Interviewer: The target is a predicted nucleotidyltransferase from Nitrospirota: MLNELKNDEKFEEIAKKFGICFILLFGSKAEGVDTSESDTDIAVYADHVLSEEEKISLAFELSLILETENIDLVDIKIAPPMLKRKIFENYKILYLKESSILYQIELSTLKEYEEVKILYEIRDERIKEFLIDR

The starting binder is a nanobody: EVQLLESGGGEVQPGGSLRLSCAASGFTLGSYAMSWYRQAPGKQREWVSHILTNGSTSYAESVKGRFTISRDNAKNTLYLQMSSLRAEDTAVYYCARADMWGTKYRFVWGQGTLVTVKP

Here is the predicted structure of the unmutated complex.
């Protein structure tokens, strides 16, 4: 649609400005179960860790494109593995520079998640063994 | 109550100058990132300039060298000094505050002040 093309151009302009490789929508608005009071959950991956000043500027511009005053903005480069797993579980692509970058980060996230998951499983088993033997 | 009130708009000839003011009440202006946006008739609101808490400023390419954002913390007021005005600068100008909590951002907007650059 022409409106979608205009938003694509706006996202591309923002992406060039901030060195962004992709922008994802996640959370309730990506799932279609949002309310009018829901935050718009956005995850970005840039070629650098975004500074606080850059995140404020980016949030302002996203608020105008997405027509919302409530932005929850996550920098994927520094997000915890469990949050990254949640983002990649159900998302819509708002901007993508090239697909290979998204694929690489998504695979890396899966690998990190499996490592963390294993650590929590080991901890839980040790707690169970302590409680049962007592 | 948090409020932003813009003033200083009006009619001006091409090449002229205006200074816009944004009076803040209910909060300390210097503790927040502040911005100017504008909306021309029939167009979407677009970013003009912002000033961060550390004093860093940035500008849209279309206004670089012609507009200057500043603030006076003693007066709790944000300014936009506009010079070398052009017809395409005709718009309603809005002041905005960014409120940040963790990863969440909330925005507060003023009511706007009209700038008309006569052809």
């Amino acid at each position: 649609m022409l409106n979608e093309l205009k938003n694509d151009e706006k996202f591309e302009e923002i992406a060039k400005k901030f060195g962004i490789c992709f922008i994802l929508l996640f959370g309730s608005k990506a799932e279609g179960v949002d309310t009018s009071e829901s935050d718009t959950d956005i995850a970005v991956y840039a070629d650098h860790v975004l500074s606080e000043e850059e995140k404020i500027s980016l949030a302002f511009e996203l608020s105008l494109i997405l027509e919302t005053e409530n932005i929850d903005l996550v920098d994927i480069k520094i997000a915890p593995p469990m949050l990254k797993r949640k983002i990649f579980e159900n998302y819509k692509i708002l901007y993508l520079k090239e697909s290979s970058i998204l694929y690489q980060i998504e695979l890396s996230t899966l690998k990190e998640y499996e490592e963390v998951k294993i650590l929590y499983e080991i901890r839980d088993e040790r707690i169970k063994e302590f409680l049962i033997d007592r | 109550e948090v409020q932003l009130l813009e003033s200083g708009g009006g009619e001006v000839q091409p090449g002229g100058s205006l200074r816009l003011s944004c009076a803040a009440s209910g909060f300390t202006l210097g503790s927040y990132a502040m911005s100017w946006y504008r909306q021309a008739p029939g167009k979407q609101r677009e970013w003009v300039s912002h000033i961060l808490t550390n004093g860093s400023t940035s500008y849209a390419e279309s206004v670089k060298g012609r507009f200057t954002i500043s603030r006076d913390n003693a007066k709790n007021t944000l300014y936009l000094q506009m010079s070398s005005l052009r017809a395409e600068d005709t718009a309603v100008y809005y002041c905005a505050r960014a409120d940040m909590w963790g990863t969440k951002y909330r925005f507060v907007w003023g009511q706007g002040t009209l700038v008309t650059v006569k052809p």

Where do they meet?

Designer: On a target helix bearing I56, A59 and F60, and a neighbouring strand running from N70 to V74. The binder's CDR3 loop pairs with that strand through backbone hydrogen bonds. Numbering is sequential along each chain. All structures and binding changes here are computed, not measured. Each candidate modifies the baseline, the best design so far.

Interviewer: Predict the consequence of the binder mutation Y105F for target engagement.

Designer: Probably much stronger engagement, making this the baseline. In CDR3, tyrosine rests against target K55, I56, A59 and L73. The pose shifts, and phenylalanine meets A59, F60 and I71, keeping the backbone bond to I71. Shedding the hydroxyl plausibly suits this hydrophobic patch, although salt bridges from binder K104 to target D72 and binder R106 to target D39 disappear.

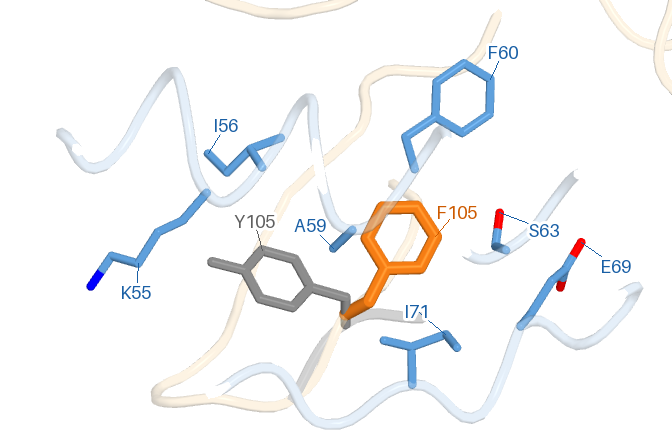
Y105F, with the old side chain gray, the new one orange, and target residues including A59, F60 and I71 blue. Here and below, any dashes link polar atoms that lie close in one sampled model; the discussion ignores those that don't recur across predictions.

Interviewer: Does the F105W candidate hold on more tightly?

Designer: Seemingly not; its predicted grip loosens greatly. Tryptophan reaches target K55 and I56 but leaves F60. The pose shifts, and binder M100 loses its packing against K55 and I56, so the larger ring may crowd its neighbours.

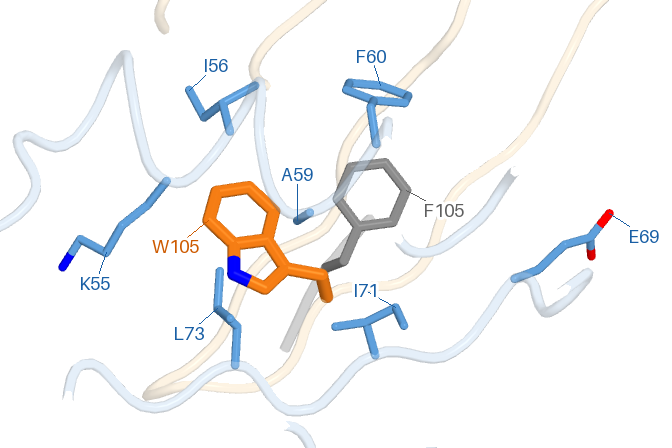
F105W amid target K55, I56, A59, F60 and I71.

Interviewer: What happens to binding with L52N and A98S?

Designer: It is predicted to improve, and both are carried forward. In CDR2, L52 only grazes the target, and asparagine makes no lasting contact. In CDR3, serine loosens position 98's contact with target F60. Elsewhere, binder R45 gains a salt bridge to target E69, while binder W47 and M100 settle against target F60 and L73, respectively. The benefit may be indirect, and neither mutation can be credited alone.

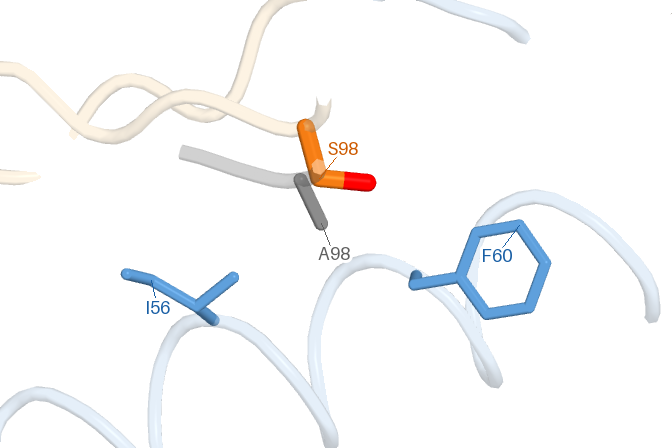
A98S beside target I56 and F60.

Interviewer: Do T103S and F105S together reduce the binder's hold?

Designer: Yes, the predicted hold drops sharply, and no reliable pose emerges. In the baseline, T103 hydrogen-bonds to target D72 and lies against L73, while F105 covers the hydrophobic patch. Serines would offer less nonpolar surface at both places.

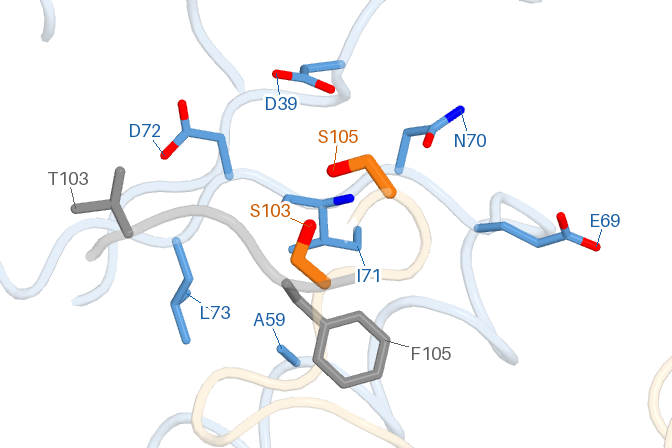
T103S and F105S laid onto the earlier pose, near target A59, I71, D72 and L73.

Interviewer: I only have budget for candidates that improve binding. Does M100W qualify?

Designer: It doesn't; predicted binding goes down. Tryptophan keeps methionine's contacts with target K55, I56 and L73, adding A59 and a hydrogen bond to E52. However, binder T103 loses its packing on L73, perhaps because the added bulk disturbs the loop.

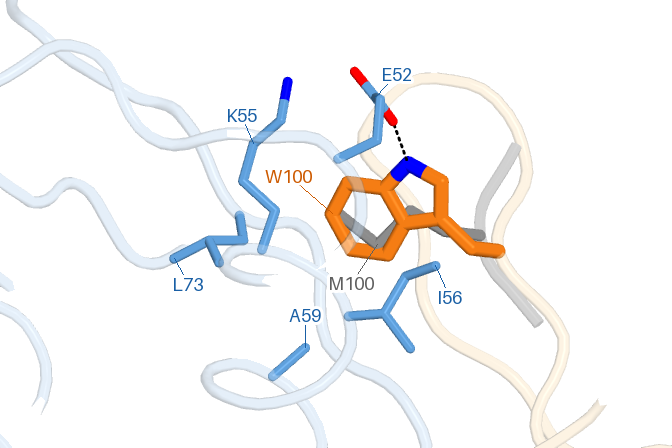
M100W with target E52, K55, I56, A59 and L73.

Interviewer: What do you predict for K104R?

Designer: Probably weaker engagement. This CDR3 lysine forms salt bridges with target D39 and D72, whereas arginine keeps only D39. The charge is the same, so lysine's shape may fit these acids better.

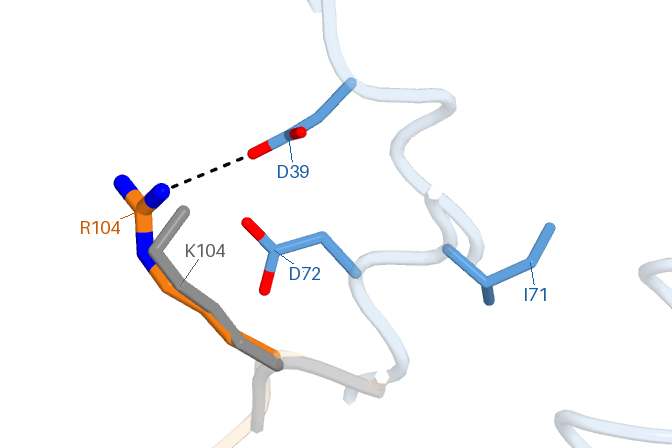
K104R near target D39, I71 and D72.

Interviewer: Does the candidate with S98R and F105L grip more tightly?

Designer: Seemingly not; its modelled grip is far looser. Arginine leans on target I56 and F60, which serine only brushes, and leucine retains phenylalanine's partners. But binder W47 loses target F60, and binder M100 loses target L73. Either mutation could be responsible.

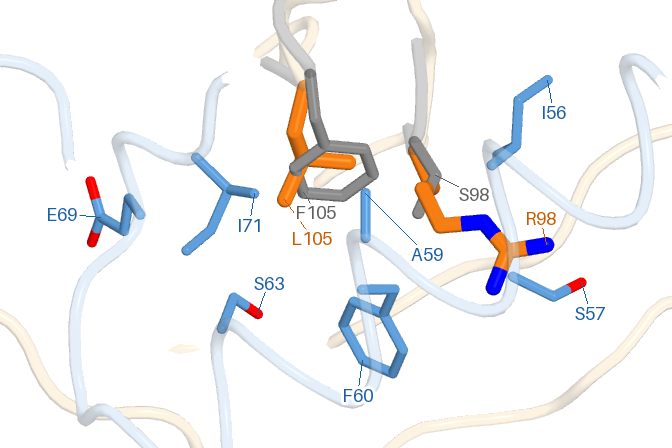
S98R and F105L with target I56, A59, F60 and I71.

Interviewer: What happens if we go with T103N and F107L?

Designer: Nothing really; predicted binding is roughly unchanged, so the baseline stays. Asparagine trades the hydrogen bond to target D72 for one to K55 and adds contact with V74. At CDR3 position 107, leucine keeps target E69 but gives up F60, and binder K104 loses its bridge to D72. Gains and losses may cancel.

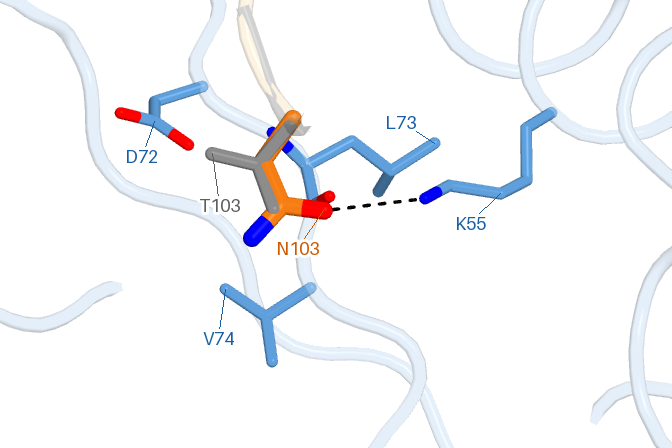
T103N beside target K55, D72, L73 and V74.

Interviewer: Does F105Y reduce the hold?

Designer: Yes, the computed hold is greatly reduced, with no dependable pose. Restoring the hydroxyl presumably puts a polar group at odds with target A59, F60 and I71, where phenylalanine sits. The contacts don't explain why tyrosine finds a pose in the starting design but not here.

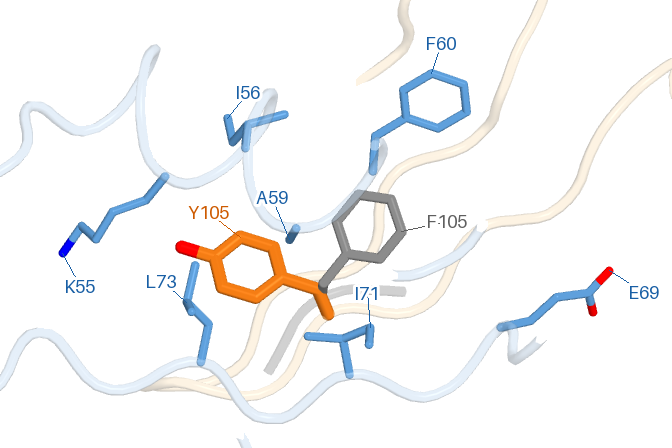
F105Y among target I56, A59, F60 and I71.

Interviewer: Does S98G with F105V earn a place in my budget?

Designer: It doesn't; predicted binding falls steeply, and the binder cannot be placed with confidence. Valine may be too short to replace the ring against target A59, F60 and I71. Glycine, replacing a serine that hardly meets the target, may make the loop floppier.

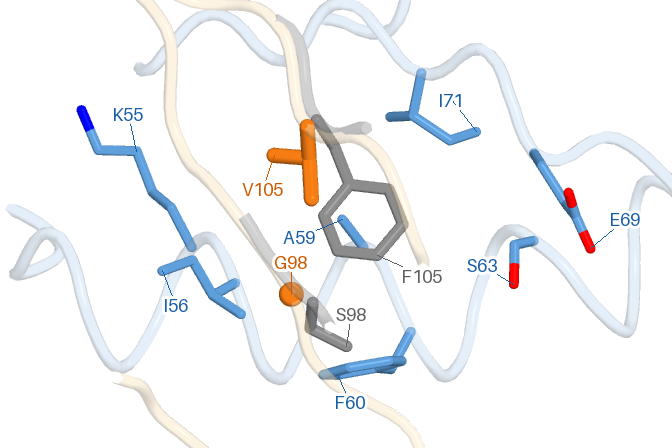
S98G and F105V near target I56, A59, F60 and I71.

Interviewer: Predict the consequence of K104L with R106N.

Designer: Probably much weaker engagement, and the pose is uncertain. Both mutations remove positive charge from CDR3. Binder R106 only skims target E69, whereas K104 bridges target D39 and D72, which leucine cannot do. That is a plausible cause, though neither mutation is isolated.

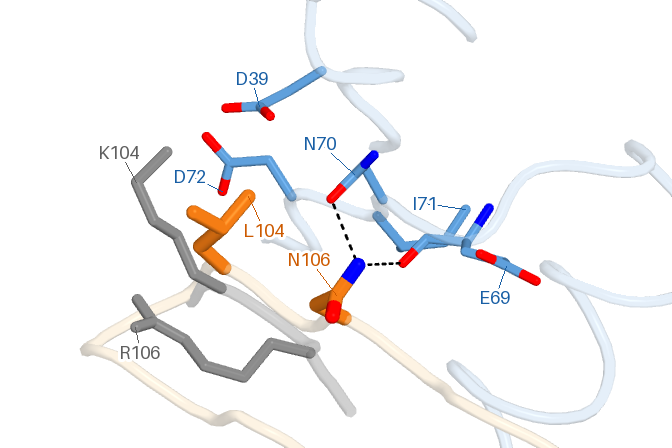
K104L and R106N with target D39, E69, N70 and D72.

Interviewer: Do F105L and F107I tighten the grip?

Designer: Seemingly not; the predicted grip loosens. Leucine keeps position 105's partners, but isoleucine at 107 loses target F60 while retaining E69. Binder M100 also parts from target L73, and binder K104 from target D72. Aromatic rings may fill this surface better than branched chains.

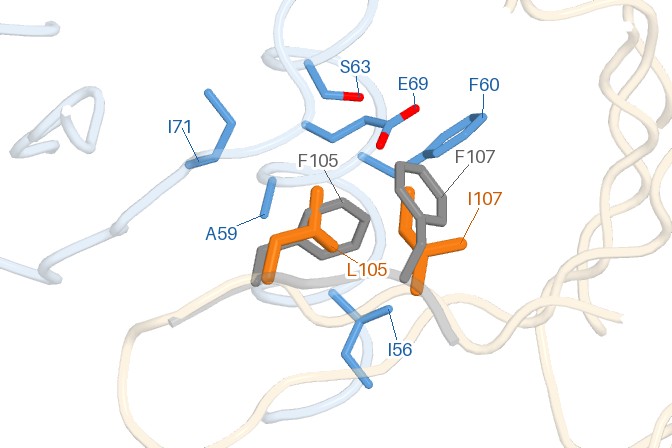
F105L and F107I beside target A59, F60, E69 and I71.

Interviewer: What happens with H50V and F107K?

Designer: Predicted binding gets much weaker. Both the CDR2 valine and the lysine still touch target F60, and lysine adds a salt bridge to E69. Yet binder R45 loses its own bridge to E69, and binder K104 its bridge to target D72. The new charge pair may merely displace an existing one.

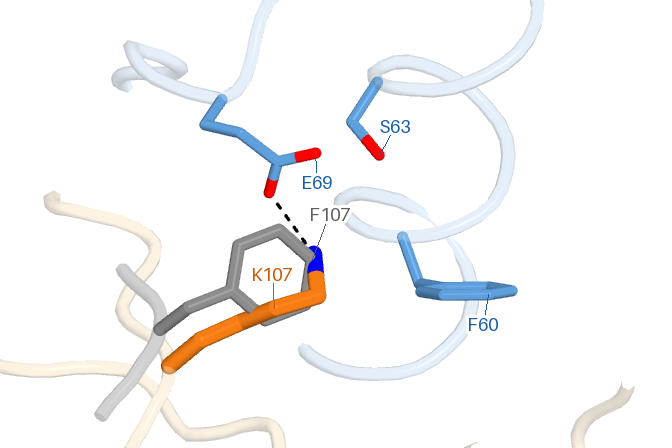
F107K with target F60, S63 and E69.

Interviewer: Do H50K and T103N weaken the hold?

Designer: Yes, the expected hold is far weaker. Asparagine again swaps target D72 for K55, and binder M100 loses target L73. Lysine, like histidine, lies against target F60, where a charge may be unwelcome, but the contacts don't clearly explain so large a drop.

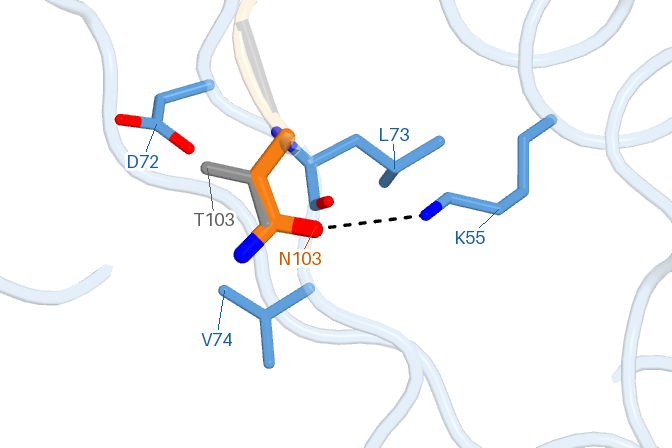
T103N near target K55, D72, L73 and V74.

Interviewer: Does F105I qualify as an improvement?

Designer: It doesn't; computed binding goes far down, leaving no trustworthy pose. Isoleucine is hydrophobic too, so the patch at target A59, F60 and I71 seems to need phenylalanine's flat shape as well.

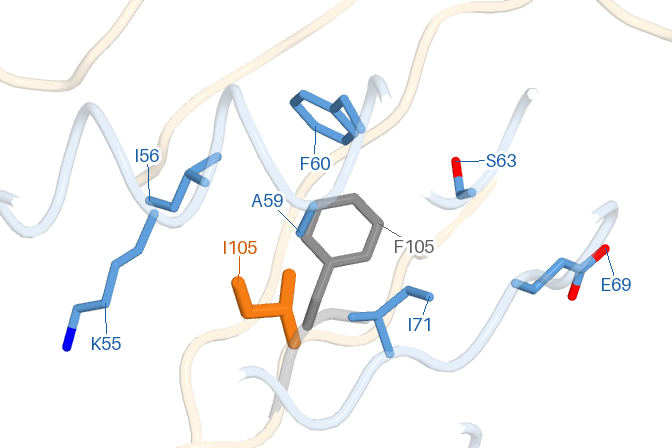
F105I amid target I56, A59, F60 and I71.

Interviewer: What is your prediction for H50W?

Designer: Probably much weaker engagement. Histidine rests on target F60, and tryptophan may be too large for that space, though without a credible pose this remains a guess.

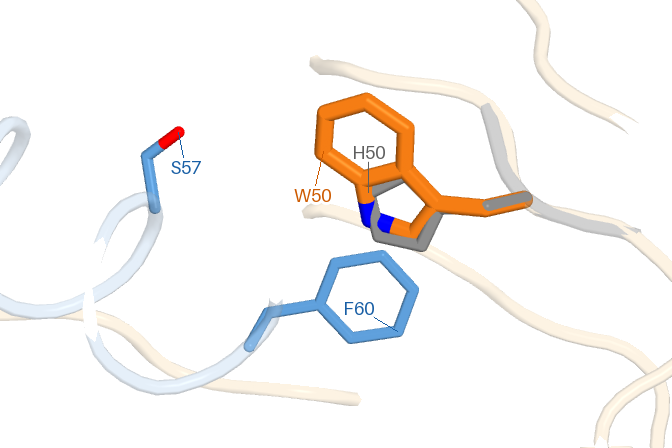
H50W laid onto the earlier pose, beside target S57 and F60.

Interviewer: Which design comes out best overall?

Designer: The one carrying L52N, A98S and Y105F, with a confidently modelled interface and far better predicted binding than the start: EVQLLESGGGEVQPGGSLRLSCAASGFTLGSYAMSWYRQAPGKQREWVSHINTNGSTSYAESVKGRFTISRDNAKNTLYLQMSSLRAEDTAVYYCARSDMWGTKFRFVWGQGTLVTVKP

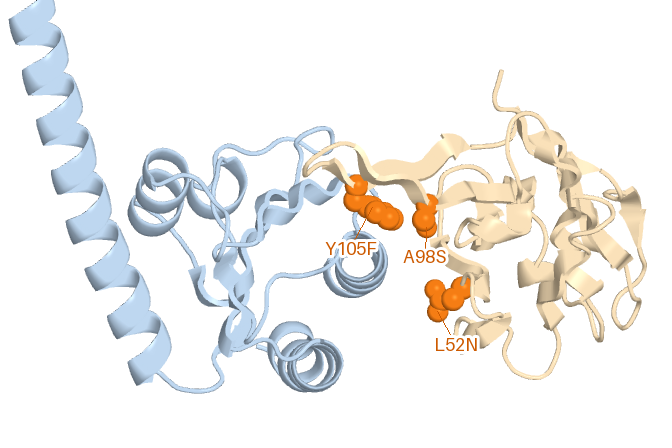
The final complex, with the target pale blue, the binder pale orange, and the side chains from L52N, A98S and Y105F as orange spheres.

Interviewer: What does this target want from a binder?

Designer: The predictions favor a CDR3 paired with the target strand through the backbones of binder positions 103 and 105. Above all, they favor phenylalanine at 105, against target A59, F60 and I71. Lysine suits 104, bridging target D39 and D72, and flexible methionine suits 100, along target K55, I56 and L73. Binder W47, H50 and F107 gather their rings around target F60, while framework R45 and W109 meet target E69. Positions 103 and 107 show some latitude, accepting asparagine and leucine together.

The predictions argue against tryptophan at 50 or 100, arginine at 104, stripping positive charge from CDR3, and anything bulkier, more polar or non-aromatic at 105.